Side-chain changes at the interface of a nanobody with a DUF2281 protein

The starting design was a 119-residue nanobody (VHH), modelled against the helices and an adjoining loop of a DUF2281 domain-containing protein. All structures were computed, as was every verdict on whether a mutation strengthened, weakened or maintained binding, and nothing was measured. Residues are numbered sequentially along each chain, not by an antibody scheme.

Target sequence: MNEDNSKRIWAYMQKAGDRLAGKLPPSRHHPKGRNPYAHIAICVRSKFEMTYKEIPDERIDEVIEYIEHLVQNPS

Starting nanobody: EVQLVESGGGVVQPGGSLRLSCAASGFISDDYFMSWVRQAPGKGPEWVSWILDESDNTFYADSVKGRFTISRDNSKNTLYLQMNSLRPEDTALYYCATDDLRDPDGYSSSQGTLVTVSS

This is the structural model for those sequences.
Amino acid sequence: MNEDNSKRIWAYMQKAGDRLAGKLPPSRHHPKGRNPYAHIAICVRSKFEMTYKEIPDERIDEVIEYIEHLVQNPS
Amino acid sequence: EVQLVESGGGVVQPGGSLRLSCAASGFISDDYFMSWVRQAPGKGPEWVSWILDESDNTFYADSVKGRFTISRDNSKNTLYLQMNSLRPEDTALYYCATDDLRDPDGYSSSQGTLVTVSS
Repeated sequence: MNEDNSKRIWAYMQKAGDRLAGKLPPSRHHPKGRNPYAHIAICVRSKFEMTYKEIPDERIDEVIEYIEHLVQNPS
Repeated sequence: EVQLVESGGGVVQPGGSLRLSCAASGFISDDYFMSWVRQAPGKGPEWVSWILDESDNTFYADSVKGRFTISRDNSKNTLYLQMNSLRPEDTALYYCATDDLRDPDGYSSSQGTLVTVSS
């Protein structure tokens, strides 16, 4: 995606992390607590099989929809 | 497995500066989300700053914006936190953490270094 859209998506991901804070179920692999900002980054990388910056601009609505799903379904 | 050892903590006056370092024993690459976390007495963990793959993907908690700077040097497998204009409320145990972007279970954290800001 272009530079403006990359900055916009990065900011959206951080706001999504804020919304997830304190809502992620505990995990034995994260004994000090889960990082919601890392969780968003991991999930987006897994879903699209590329870093968010590499996702085409025409798929931006798809990325936002998935991030919203992550916030509504903390797991 | 990534092992993390932090250094640079100590006692400093209000308005002072400290630089924390976090050395990784394994390879660190763009596949690792890296963060600094602090825990003040009687409070839960606070994610202070994080860096995703490159220097352009940094973020800071509002409480430290403009005072703290995160950076990483992949050639040295080291994460840094430059802390300026320190305040008594910055007193906490500080530790670094990595999250493997390819493995949601691939988490590592250091034991922590105490930073005390006191006159």

On the target's helices, nanobody Phe33 lay against Tyr37, Ala38 and Ala41, and nanobody Asp31 formed a salt bridge with Arg45. The stretch from Trp50 to Phe59, in and around the second complementarity-determining region (CDR2), met target Trp10, Gln14, Tyr37, Tyr52 and Lys53. In CDR3, Asp99, Leu101 and Pro104 covered target Ala38, Ala41 and Ile42, while Asp105 and Tyr107 reached His29 and His30 in the target's loop. Framework residues, including Trp47 and Tyr95, met the same loop from Lys32 to Asn35. Each variant was compared with the parent sequence, meaning the best design available at that point.

The first variant carried W50Y, at the edge of CDR2, and was predicted to be damaging. Trp50 had rested against target Trp10 and Tyr37 while hydrogen bonding to Gln14. Tyrosine kept the aromatic contacts but not the hydrogen bond, and nanobody Asn57 also lost its bond to target Lys53. The indole probably offered both a broad ring and a well-placed NH, a combination that a phenol could not reproduce.

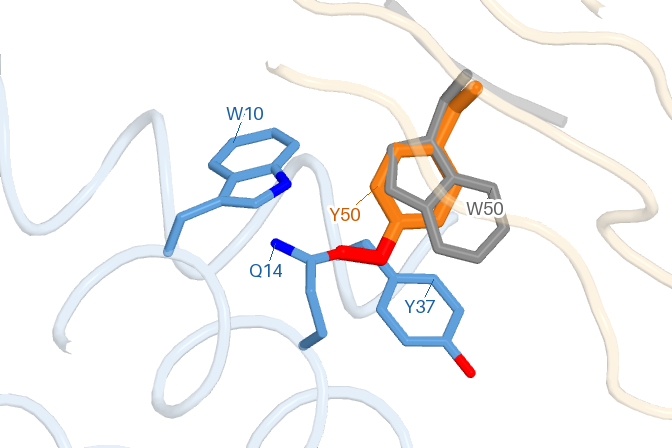
W50Y, with the old side chain in gray, the new one in orange and target Trp10, Gln14 and Tyr37 in blue. Here and below, any dashes link polar atoms that lie close in one sampled model; some don't hold up in repeat predictions, and the text doesn't count them.

In CDR1, D31S was predicted to be harmful. The salt bridge from Asp31 to target Arg45 disappeared, and serine made no lasting contact in its place. A short, neutral side chain was apparently a poor substitute for a carboxylate opposite this positive charge.

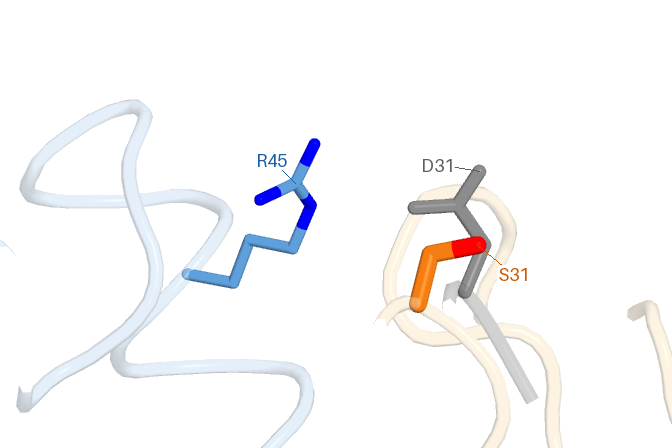
D31S shown with target Arg45.

The nearby mutation F33L was predicted to be severely damaging. Phenylalanine had spanned target Tyr37, Ala38 and Ala41, whereas leucine reached only Ala38. Alanines leave a shallow surface on a helix, and the result suggested that covering this one took the breadth of a ring as well as hydrophobicity.

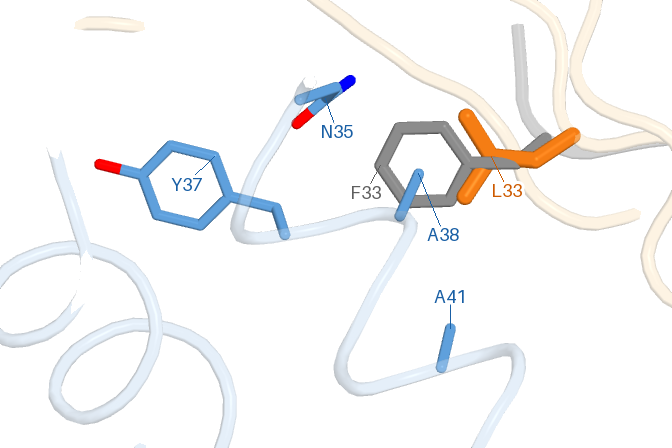
F33L beside target Asn35, Tyr37, Ala38 and Ala41.

Toward the end of CDR3, Y107H was predicted to be advantageous. Both tyrosine and histidine lay against target His30, so the contacts alone did not explain the gain. The smaller polar ring may have fitted more comfortably beside the target's loop. This variant became the parent sequence.

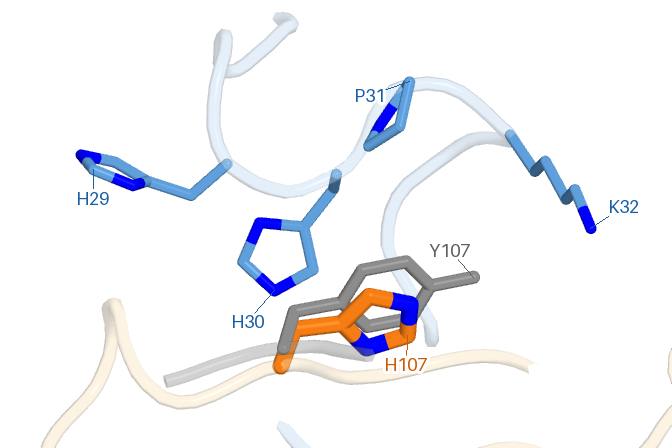
Y107H alongside target His29, His30, Pro31 and Lys32.

Adding S35N, just after CDR1, was predicted to be harmful. Serine at this nanobody position only grazed the target's Asn35, and asparagine did no more. The larger amide may have been awkward to accommodate, but the contacts showed no clear cause, and serine was retained.

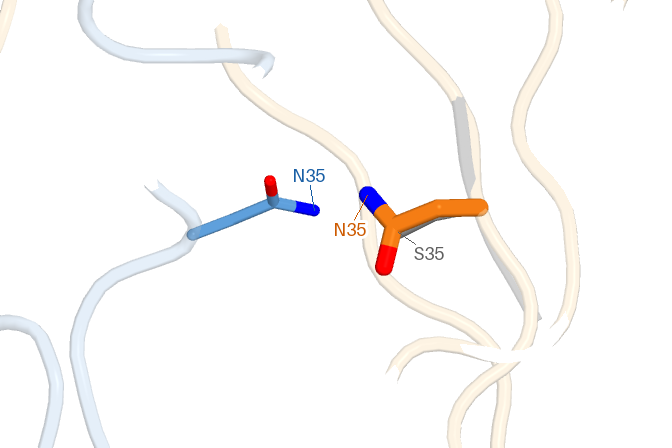
The nanobody mutation S35N with the target's Asn35.

The CDR3 mutation R102Y was predicted to be highly damaging. Arg102 had made only glancing contact with target Arg45, yet the tyrosine variant could not be placed reliably on the target. Arginine may have supported the conformation of CDR3, which has several aspartates, although its contact with the target gave no explanation for so large an effect.

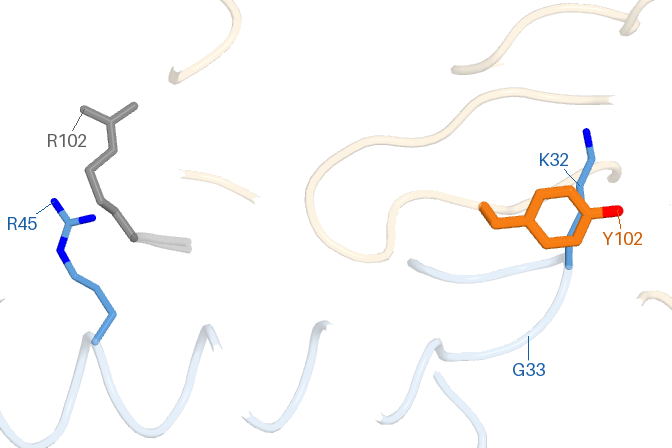
R102Y laid onto the earlier design's pose, with target Lys32, Gly33 and Arg45.

Near the start of CDR3, D99L was predicted to be very harmful. Asp99 had sat against target Ala38, and with leucine there the modelling found no dependable arrangement of the complex. A hydrophobic residue might seem a natural partner for alanine, but the added bulk or the missing carboxylate could have disturbed the base of the loop. These possibilities could not be separated.

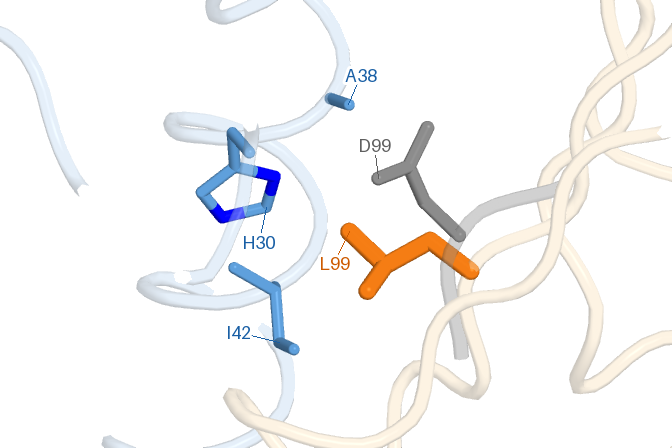
D99L shown with target His30, Ala38 and Ile42.

The variant L101Q, also in CDR3, was predicted to be strongly damaging. Leucine had covered target Ala41 and Ile42. Glutamine kept Ile42 but left Ala41, lying against Arg45 and hydrogen bonding to it. Elsewhere, nanobody Asp99 gained a hydrogen bond to target His30, and nanobody His107 reached target His29. In CDR2, however, Leu52 came away from target Trp10 and Tyr52, and Asp53 lost a salt bridge with target Lys53. The new interactions seemingly could not make up for these losses.

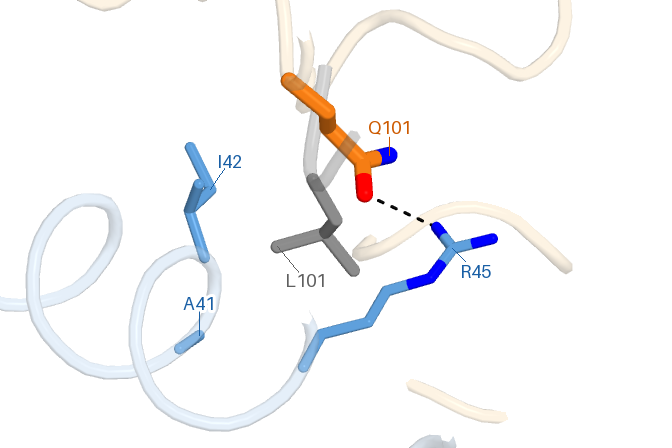
L101Q beside target Ala41, Ile42 and Arg45.

A negative charge at the same position, L101E, was predicted to be very harmful as well. Glutamate touched target Ile42 and formed a salt bridge with Arg45, but it too gave up Ala41. Nanobody Trp50 gained packing against target Gln14, while Leu52 lost target Tyr52 and Ser55 lost a hydrogen bond to target Lys53. Both polar replacements thus engaged the arginine and fared badly, which suggested that nonpolar cover over Ala41 and Ile42 was worth more.

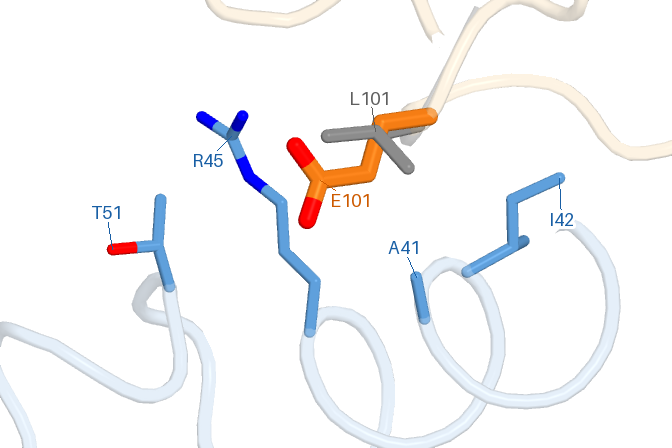
L101E with target Ala41, Ile42, Arg45 and Thr51.

The mutation H107T was predicted to be damaging. Threonine still met target His30, and nanobody Ser109 gained a hydrogen bond to target Lys32 relative to the parent sequence, so no lost contact accounted for the result. A small branched side chain may have matched the target's imidazole less well than another ring did. His107 stayed.

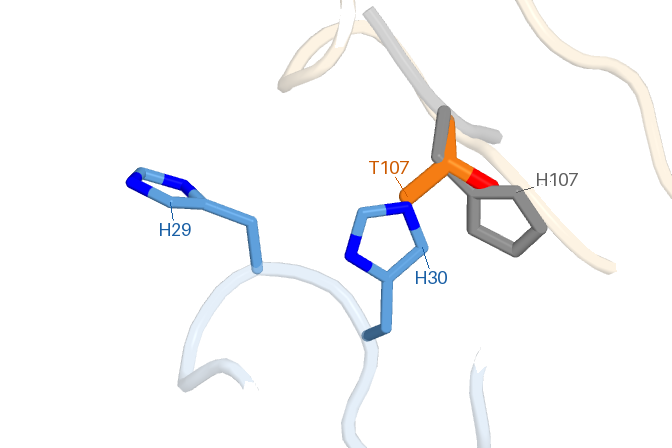
H107T next to target His29 and His30.

W50Y was then made again, this time in the parent sequence carrying Y107H, and was predicted to be severely damaging. As before, tyrosine preserved the contacts with target Trp10 and Tyr37 but lacked the hydrogen bond to Gln14. Nanobody Ser55 also lost its bond to target Lys53, and Pro104 parted from target Ile42. The missing Gln14 bond was common to both backgrounds, which supported the inference that it contributed to the preference for tryptophan.

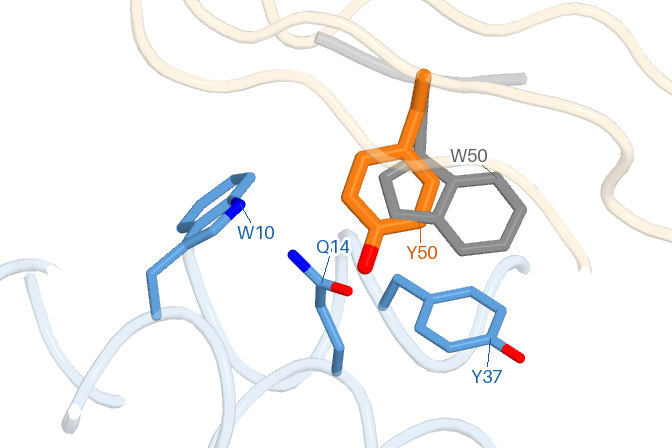
W50Y shown with target Trp10, Gln14 and Tyr37.

In CDR3, D105M was predicted to be harmful. Methionine lay against target His29 just as aspartate had, leaving the difference unexplained by the contacts. A short carboxylate may be a better neighbour for a polar histidine than a long, flexible, nonpolar chain.

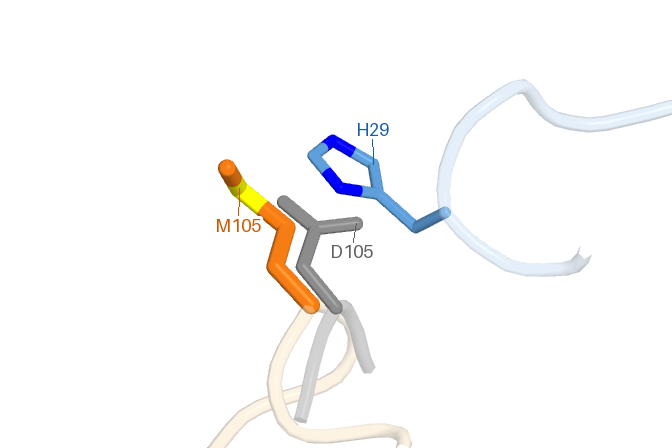
D105M beside target His29.

The variant L101P was predicted to be highly damaging. Where leucine had rested on target Ala41 and Ile42, proline yielded no trustworthy model of the complex. Proline restricts the backbone, lacks an amide hydrogen and has little reach, so it may have both reshaped CDR3 and uncovered the nonpolar patch. Leucine remained in the parent sequence.

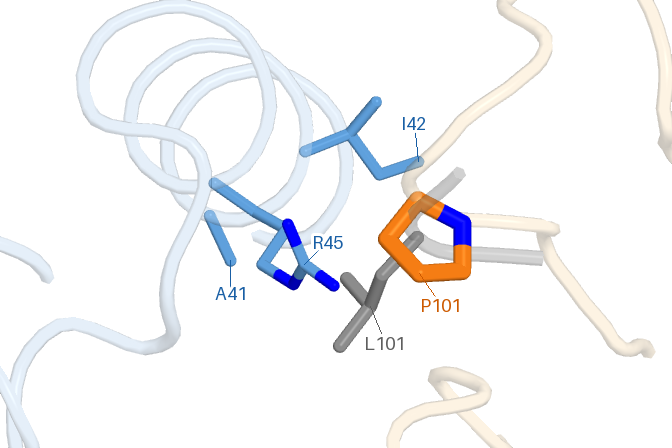
L101P with target Ala41, Ile42 and Arg45.

In CDR2, N57S was predicted to be strongly advantageous. In the parent sequence, Asn57 touched target Trp10 and Tyr52 and hydrogen bonded to Tyr52 and Lys53. Serine kept all of this except the bond to Lys53. Nanobody Ser55 also lost its bond to that lysine, and nanobody Asp56 came close to the like-charged target Glu3. These changes did not explain a large gain, although the smaller side chain may have fitted against the aromatic residues with less strain. N57S joined Y107H in the parent sequence.

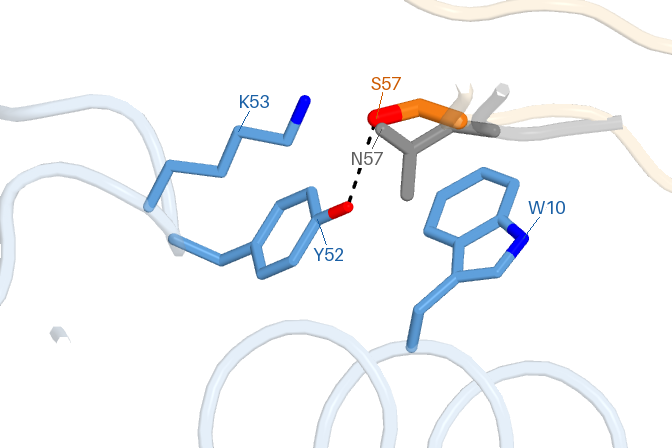
N57S among target Trp10, Tyr52 and Lys53.

The adjacent mutation T58A was predicted to be very harmful. Thr58 had hydrogen bonded to target Trp10 through its backbone, whereas alanine scarcely met that residue, and nanobody Ser57 lost its bond to target Tyr52. Because alanine has the same backbone atoms, the threonine side chain probably acted indirectly. Its beta-branched shape favors an extended chain and may have held this segment in position.

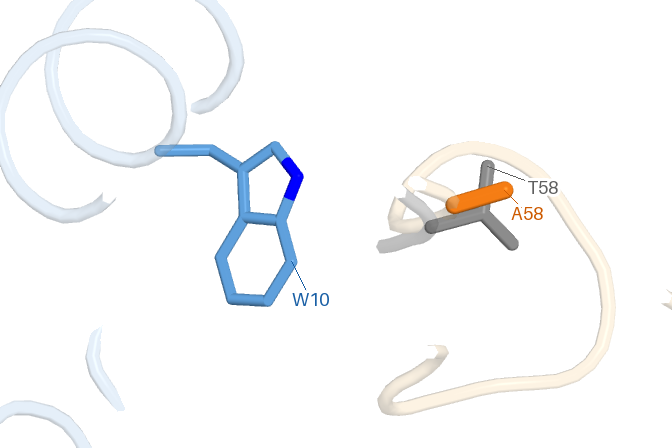
T58A shown with target Trp10.

Within CDR3, P104Y was predicted to be severely damaging. Tyrosine maintained proline's contact with target Ile42, but nanobody His107 separated from target His30, and Ser110 lost its backbone hydrogen bond to target Lys32. Losses further along the chain suggested that the compact, rigid proline had helped to direct the rest of CDR3 toward the target's loop.

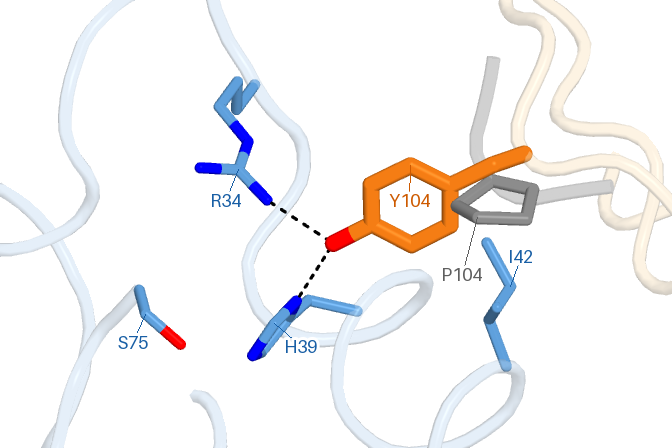
P104Y with target Arg34, His39, Ile42 and Ser75.

The mutation H107I was predicted to be harmful. Isoleucine touched target His29 in addition to the His30 that histidine had met. However, nanobody Trp47 lost contact with target Pro36, and the backbone bond between nanobody Ser110 and target Lys32 disappeared. Wider local contact appeared to come at the expense of the neighbouring framework's fit, and histidine was kept.

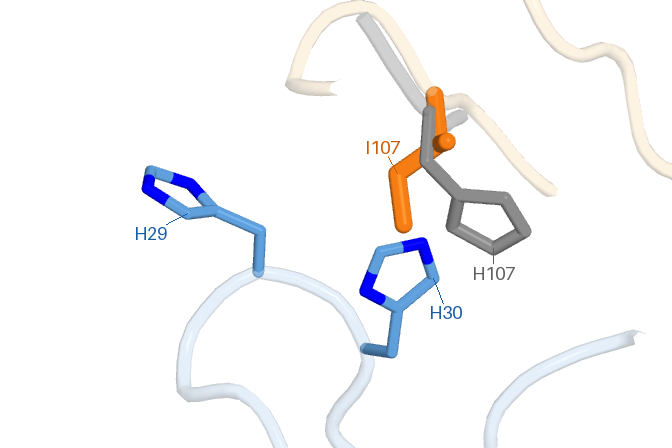
H107I beside target His29 and His30.

The best design overall therefore carried Y107H and N57S, a pair predicted to be highly advantageous relative to the starting nanobody, and its interface was modelled with confidence.

Final nanobody: EVQLVESGGGVVQPGGSLRLSCAASGFISDDYFMSWVRQAPGKGPEWVSWILDESDSTFYADSVKGRFTISRDNSKNTLYLQMNSLRPEDTALYYCATDDLRDPDGHSSSQGTLVTVSS

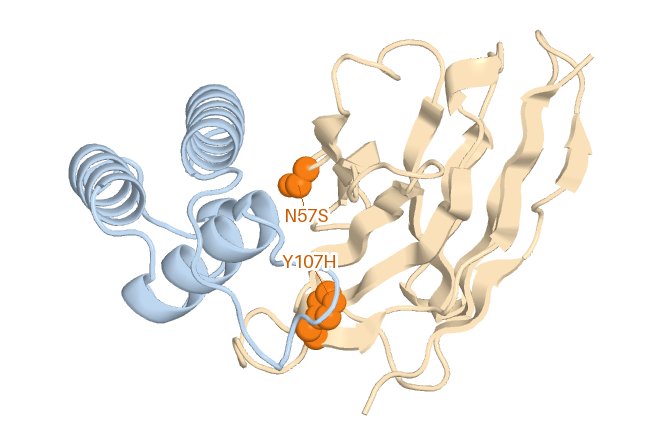
The whole final complex, with the target in pale blue, the nanobody in pale orange and the side chains changed by N57S and Y107H as orange spheres.

Taken together, the predictions favored a binder that covered the target's helices with well-fitted hydrophobic side chains. These were phenylalanine at 33 over target Tyr37, Ala38 and Ala41, tryptophan at 50 against Trp10 and Tyr37 with a hydrogen bond to Gln14, and leucine at 101 over Ala41 and Ile42. Around them, the preferred residues were compact and polar: aspartate at 31 opposite target Arg45, serine at 57 against Trp10 and Tyr52, aspartate at 105 beside His29, and histidine at 107 against His30. In the final model, nanobody Asp53 and Asp56 also formed salt bridges with target Lys53, and nanobody Trp47 lay along the target's loop, although these positions were never varied.

The predictions also favored keeping nanobody Ser35, Thr58, Asp99, Arg102 and Pro104, whose value may have lain partly in shaping the binder itself. They argued against shrinking the aromatic residues at 33 and 50, putting a polar residue or proline at 101, and replacing the histidine at 107 with a branched side chain. An added hydrogen bond or salt bridge was no assurance of better predicted binding, particularly when packing was lost elsewhere along the interface.